The site on MioC, an FMN-binding protein from Gammaproteobacteria, poses a mixed chemical problem. It is built largely from loops, and its hydrophobic side chains lie among many acidic ones. A binder has to cover nonpolar surface while accommodating charges that are costly to take out of water.

Target sequence: MYTFEIIVGTTLGSAEYVADHLAEKLIDQGFKVNIHLDPNLASLPIDHNHPWIICTATHGAGDYPDNIAPLALQLQQTTPNLSRVKYAVIALGSKSYDQFCNAGHMIDRQLAKLNANKVSKTLEICTLETPIPEDAIDDWYPEWANNWL

The binder is a 94-residue miniprotein that meets the site with its first two helices.

Starting sequence: MKKEIFKEFRKDHREFFKEIRKEIKEAKKEDKEKYEELVEYMLEIAKFDEEIYELIKEASEEKQEKIFKVLRKRPINTLKRAKEVVKIIKKFLQ

Structure prediction before any mutation:
């Protein structure tokens, strides 16, 4: 029924491993999944059957990773109406920084401003506390899937 | 050019860490001491990879090509190699 669009923001791969792990769980439940490692707004479906899952790390002191920053800029500049889009955010960061998970929170605010429909509370993953961040998906997924899927 | 260097660096990085993460997942089930050792080892190498990424990002295009040659000749597959590569790159950038 749903085809999930997992939109990855990463510099060195940690968010990608989380996205791969989530995709495996969704596929095992019978869903289709597309993973976007170089996301571009023109390539993203804007409709009810293609929910977006943003899976992004935070770069440096609070910035978007380089691979997702162009999408964030496109959203800011073109201001599309995303009212047909359901979304969830998985934000990776480190609590040793003042701006913990800031990239995830910035994109969350941007999507909400564009009328996208948030379906679940943002999952925050601290890479200091959870060095293998896909483990956090195992703990989170059963309740999340039950509530939303 | 800058995008291409980052794509190749990220691809090599992904392939290397994929094997370590697989061993970590297996160790988590069976051997707590091995799990903790592998996690620490992976995190130590990742610190050097983050430093290399930042060095590449701030370098001129000419220096980025030199850094890329170093990475091709010295794939990062141990902590010792990661430390060596960072030292070489820092010398190029001074």

All structures and outcomes here are computed predictions, not measurements. Each variant makes two substitutions in the current lead, the best binder design so far, and is compared with it.

## Variant 1

Q: Do L43Y and A46Q hurt binding?

A: No, they greatly help predicted binding. On binder helix 2, Tyr43 keeps leucine's contact with target Pro131 and adds a hydrogen bond to the backbone of target Thr127. Binder Gln46 just reaches target Leu12, where alanine had no lasting contact. Tyrosine plausibly suits a loop offering both nonpolar surface and backbone polar groups, though the credit cannot be divided. Both substitutions are carried forward.

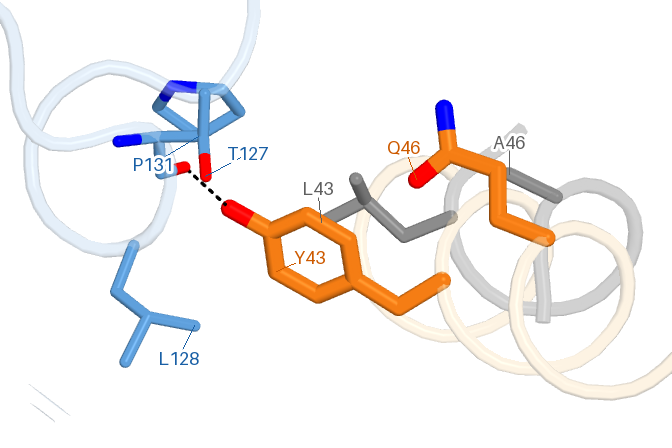
L43Y and A46Q near target Thr127, Leu128 and Pro131, with old side chains gray, new ones orange and target residues blue. Throughout, dashed lines are the polar contacts of just the one model drawn; only those that persist from model to model count as bonds in the text.

## Variant 2

Q: How do K18E and K25R alter the way the binder recognises the target?

A: Predicted recognition worsens. On binder helix 1, position 18 makes no stable target contact as either residue. Arg25 keeps lysine's contacts with target Ile132 and Glu134 and adds a salt bridge to target Asp135, but binder Lys28 loses its own bridge to that aspartate. Binder Arg14 also loses a backbone hydrogen bond to target Tyr17. The new bridge may merely replace an old one, and Glu18 may add repulsion from an acidic target.

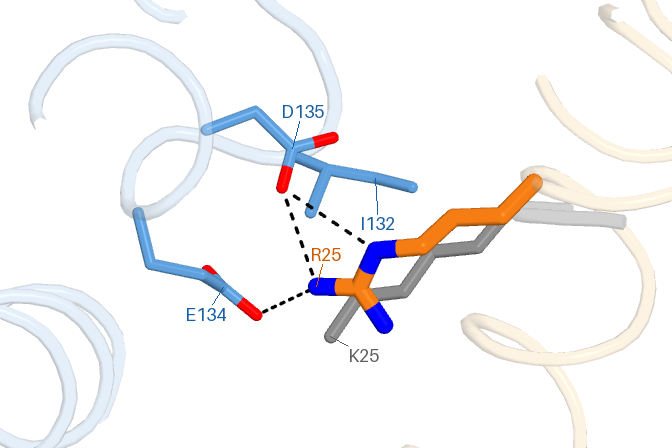
K25R beside target Ile132, Glu134 and Asp135.

## Variant 3

Q: What do R10K and K25R do to affinity for the target?

A: They lower predicted affinity. Binder Arg10, on helix 1, lies against target Leu12 and Gly13, whereas lysine only grazes target Thr10 and Thr11. Binder Arg25 again gains target Asp135 as binder Lys28 loses it. The repetition casts suspicion on K25R without isolating it, and the current lead stands.

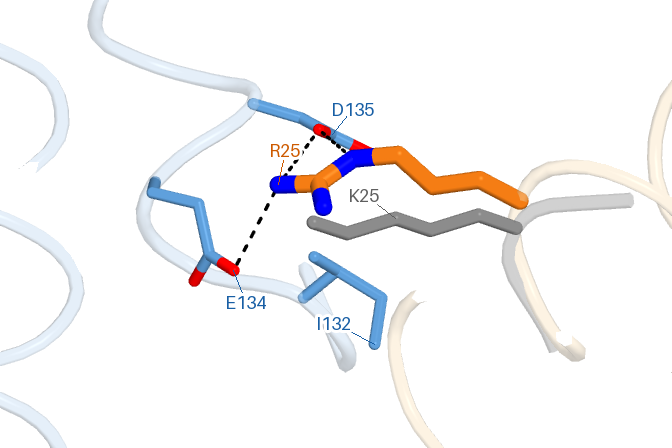
K25R with target Ile132, Glu134 and Asp135.

## Variant 4

Q: Do E50D and E54D hurt binding?

A: Yes, predicted binding suffers badly. Both helix 2 side chains keep their charge but lose a methylene group. Binder Glu50 rests against target Leu12 and binder Glu54 hydrogen-bonds to target His59, while the aspartates scarcely reach those partners. The binder's salt bridges from Lys25 and Lys28 also disappear. Lost reach at one or both positions is a likely cause, and the pair is dropped.

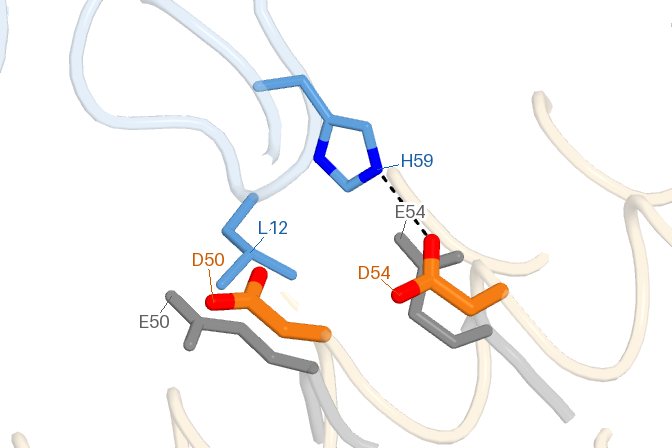
E50D and E54D near target Leu12 and His59.

## Variant 5

Q: How do D49S and E54D alter recognition?

A: Modelled recognition improves. On binder helix 2, Ser49 settles against target Leu12, which aspartate only brushed; a small neutral residue is probably a better neighbour for leucine than a carboxylate. This time binder Asp54 keeps the hydrogen bond to target His59, and binder Glu50 gains contact with that histidine. Aspartate is thus tolerable at 54, which points to E50D, or the double shortening, in the previous variant. This design becomes the current lead.

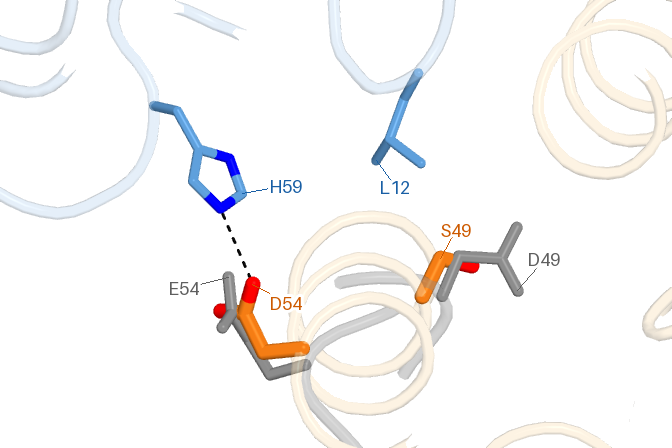
D49S and E54D near target Leu12 and His59.

## Variant 6

Q: What do H13Y and M42V do to affinity?

A: They lower computed affinity. On binder helix 1, Tyr13 contacts target Leu12 as histidine did. On helix 2, the shorter Val42 gives up methionine's contact with target Pro131. Other helix 1 contacts shift, with binder Phe6 gaining target Thr11 and Asn67 and binder Arg14 no longer lying against target Glu16. Uncovering the proline may contribute to the decline, and neither substitution is kept.

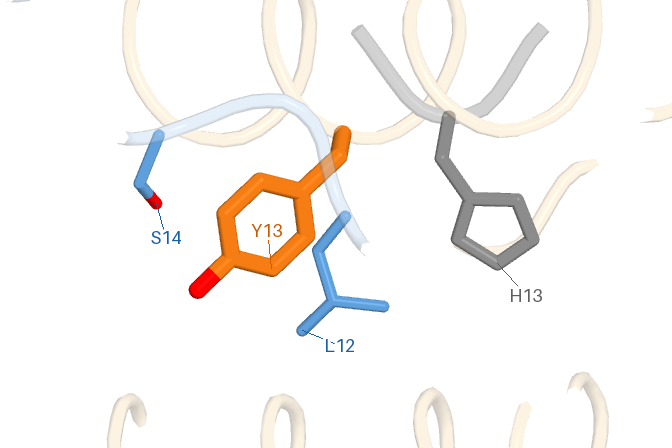
H13Y beside target Leu12 and Ser14.

## Variant 7

Q: Do V39G and S60P hurt binding?

A: No, they help predicted binding. The local contacts do not explain why: Gly39, on binder helix 2, loses most of valine's contact with target Pro131, and binder loop position 60 has no stable target contact before or after. Elsewhere, binder Lys3 replaces Lys7 in a salt bridge to target Asp38, and binder Arg10 trades contact with target Thr11 and Leu12 for a bridge to Glu16. The binder may be seating itself differently. Both substitutions join the current lead.

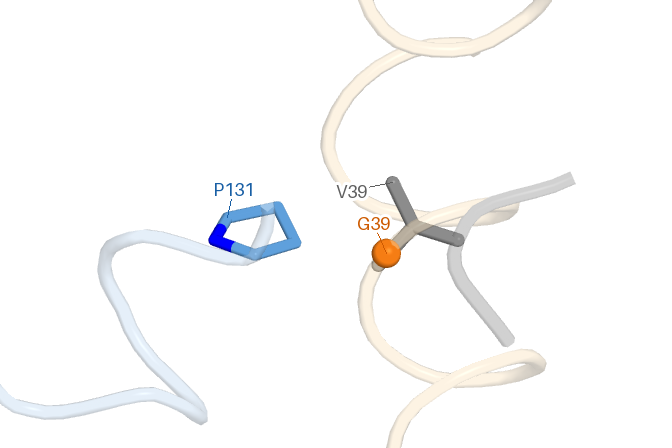
V39G beside target Pro131.

## Variant 8

Q: How do R10L and R21F alter recognition?

A: Predicted recognition worsens sharply. Binder Leu10 contacts target Leu12 but cannot make arginine's salt bridge to target Glu16. Further along helix 1, Phe21 stays against target Tyr17, exchanges target Ile132 for Pro133, and loses the bridge to Glu134. Hydrophobic contact apparently does not repay the removal of two positive charges facing acidic residues. The current lead stands.

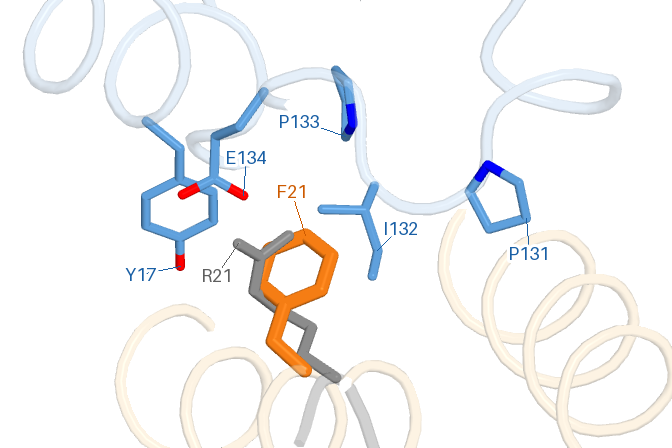
R21F among target Tyr17, Ile132, Pro133 and Glu134.

## Variant 9

Q: What do G39N and Q46M do to affinity?

A: They greatly lower predicted affinity. On binder helix 2, Asn39 restores contact with target Pro131, and Met46 touches target Leu12 as glutamine did. However, packing is lost between binder Glu50 and target Leu12, and between binder Asp54 and target His59. A side chain at 39 may displace the helix, although methionine could also be responsible. Neither is kept.

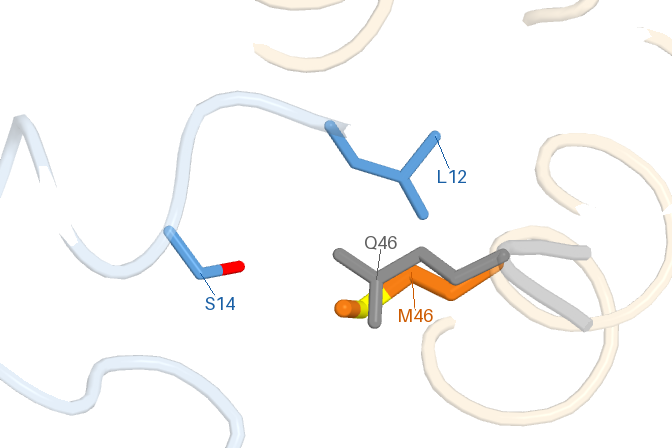
Q46M beside target Leu12 and Ser14.

## Variant 10

Q: Do R14M and E40D hurt binding?

A: No, predicted binding is essentially unchanged. Met14, on binder helix 1, preserves arginine's packing against target Gly13, Glu16 and Tyr17, but loses the salt bridges to Glu16 and Asp20 and the backbone hydrogen bond to Tyr17. Binder position 40, on helix 2, only skims target Leu128 either way. Packing may therefore matter more than charge at 14. With no gain, the current lead stays.

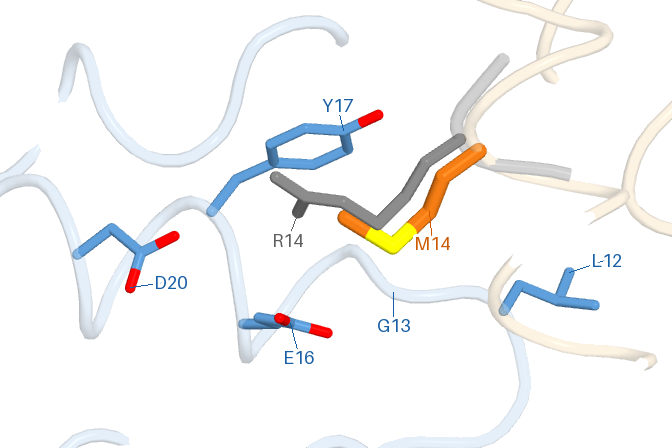
R14M among target Gly13, Glu16, Tyr17 and Asp20.

## Variant 11

Q: How do Y35F and G39T alter recognition?

A: Modelled recognition becomes far worse. On binder helix 2, Phe35 keeps tyrosine's contact with target Pro131, and Thr39 now presses on that proline too. Further along, binder Tyr43 loses its packing against target Ser94, and binder Glu50 its hydrogen bond to the backbone of target Gly60. Filling position 39 again accompanies losses down the helix, though the missing hydroxyl at 35 may also matter. The pair is dropped.

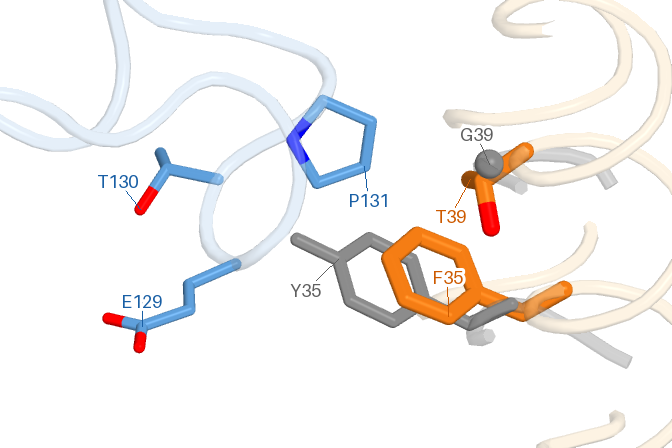
Y35F and G39T near target Glu129, Thr130 and Pro131.

## Variant 12

Q: What do R14L and I24K do to affinity?

A: Expected affinity falls steeply. Of arginine's partners, binder Leu14 retains only target Gly13. Binder Lys24, also on helix 1, still meets target Pro131 and Ile132, but brings a charge to a nonpolar patch that isoleucine covered. Branched leucine seems unable to follow the surface as methionine does, and burying lysine may add a penalty. Neither is carried forward.

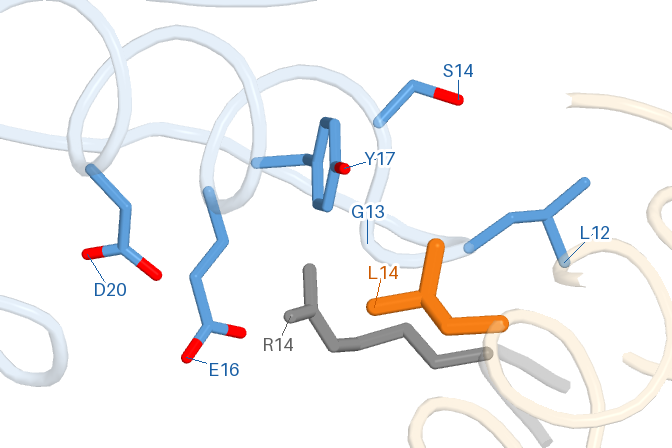
R14L among target Gly13, Glu16, Tyr17 and Asp20.

## Variant 13

Q: Do K25H and E50D hurt binding?

A: Yes, they severely hurt predicted binding. Binder His25 exchanges lysine's contact with target Ile132 for a hydrogen bond to Asp135. Binder Asp50 merely grazes target Thr11, giving up glutamate's packing against target Leu12 and His59 and its hydrogen bond to the Gly60 backbone. A second large decline involving E50D suggests that length matters there. The current lead stands.

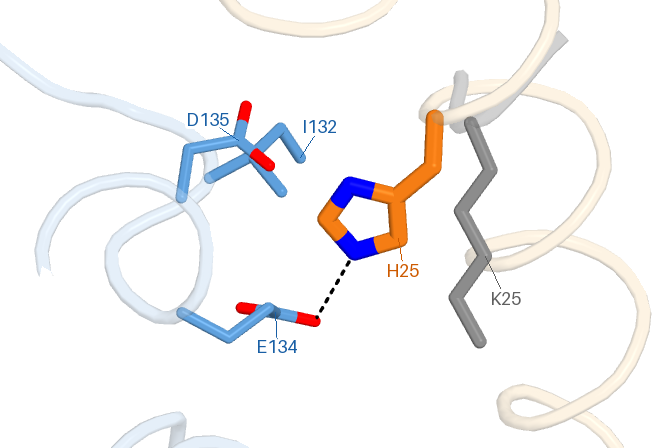
K25H near target Ile132, Glu134 and Asp135, with the old binder laid onto the new pose.

## Variant 14

Q: How do R10K and R14K alter recognition?

A: Predicted recognition worsens. Both helix 1 lysines keep salt bridges to target Glu16, and binder Lys10 adds contact with target Leu12. Binder Lys14, however, loses the packing against target Glu16, the bridge to Asp20 and the backbone hydrogen bond to Tyr17. Since methionine manages without the last two, the lost packing or the change at 10 is the likelier cause. Neither lysine is kept.

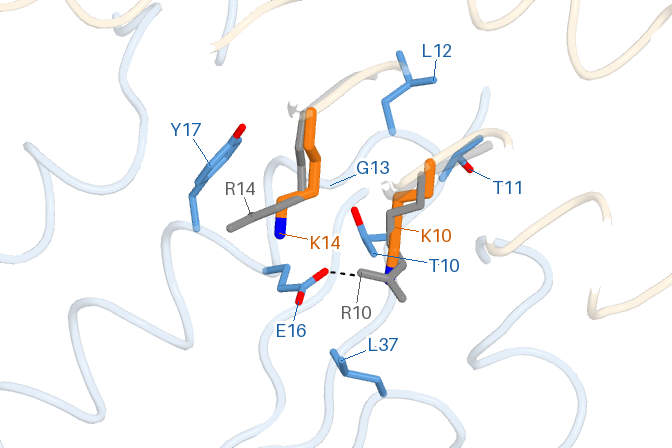
R10K and R14K near target Leu12, Gly13, Glu16 and Tyr17.

## Variant 15

Q: What do K25N and E40Q do to affinity?

A: They lower predicted affinity. Binder Asn25 hardly reaches target Ile132, against which lysine rested, while binder Gln40 remains as marginal to target Leu128 as glutamate was. Losing a long, positive side chain near the target's acidic residues is a plausible cause, though it is not tested alone. The pair is dropped.

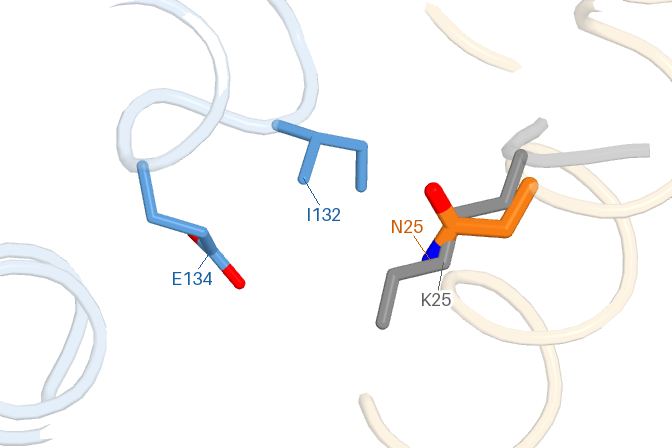
K25N beside target Ile132 and Glu134.

## The resulting design

Variant 7 is the best overall, carrying V39G, L43Y, A46Q, D49S, E54D and S60P. It is predicted to bind far better than the starting design, and its interface is modelled with confidence.

Final sequence: MKKEIFKEFRKDHREFFKEIRKEIKEAKKEDKEKYEELGEYMYEIQKFSEEIYDLIKEAPEEKQEKIFKVLRKRPINTLKRAKEVVKIIKKFLQ

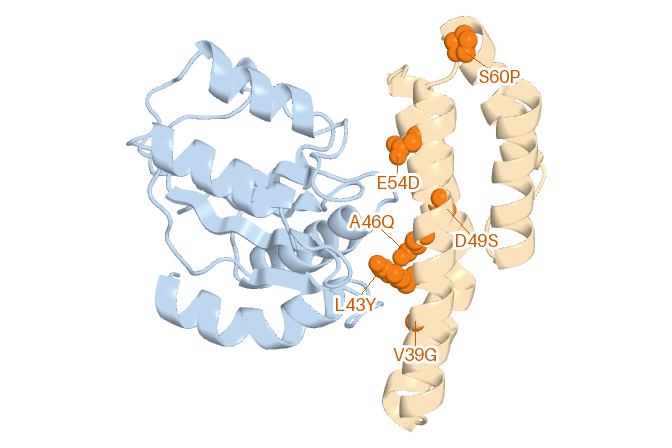
The final complex, with the target pale blue, the binder pale orange and side chains that differ from the start as orange spheres.

## What this target wants

On binder helix 1, the predictions favor long, positive side chains facing the target's acids: Lys3, Arg10, Arg21 and Lys28 pair with target Asp38, Glu16, Glu134 and Asp135, respectively. Binder position 14 appears to need a side chain that lies across target Gly13, Glu16 and Tyr17, as arginine and methionine do.

They also favor covering the target's nonpolar loop residues. Binder Phe9, His13, Gln46 and Ser49 surround target Leu12, while binder Ile24, Tyr35 and Met42 cover target Pro131, with binder Gly39 leaving room beside it. Helix 2 adds polar anchors: in the final model, binder Tyr43 hydrogen-bonds to target Ser94 and Ser96, binder Glu50 to the target's Gly60 backbone, and binder Asp54 to target His59, while binder Tyr53 and Lys57 hold target Asp66.

Because the substitutions come in pairs, individual blame remains an inference. The predictions most consistently disfavor shortening binder Glu50, enlarging Gly39, and replacing Arg10 or Lys25. Keeping a charge or adding a contact does not by itself make a substitution safe, since contacts elsewhere on the interface can be lost in exchange.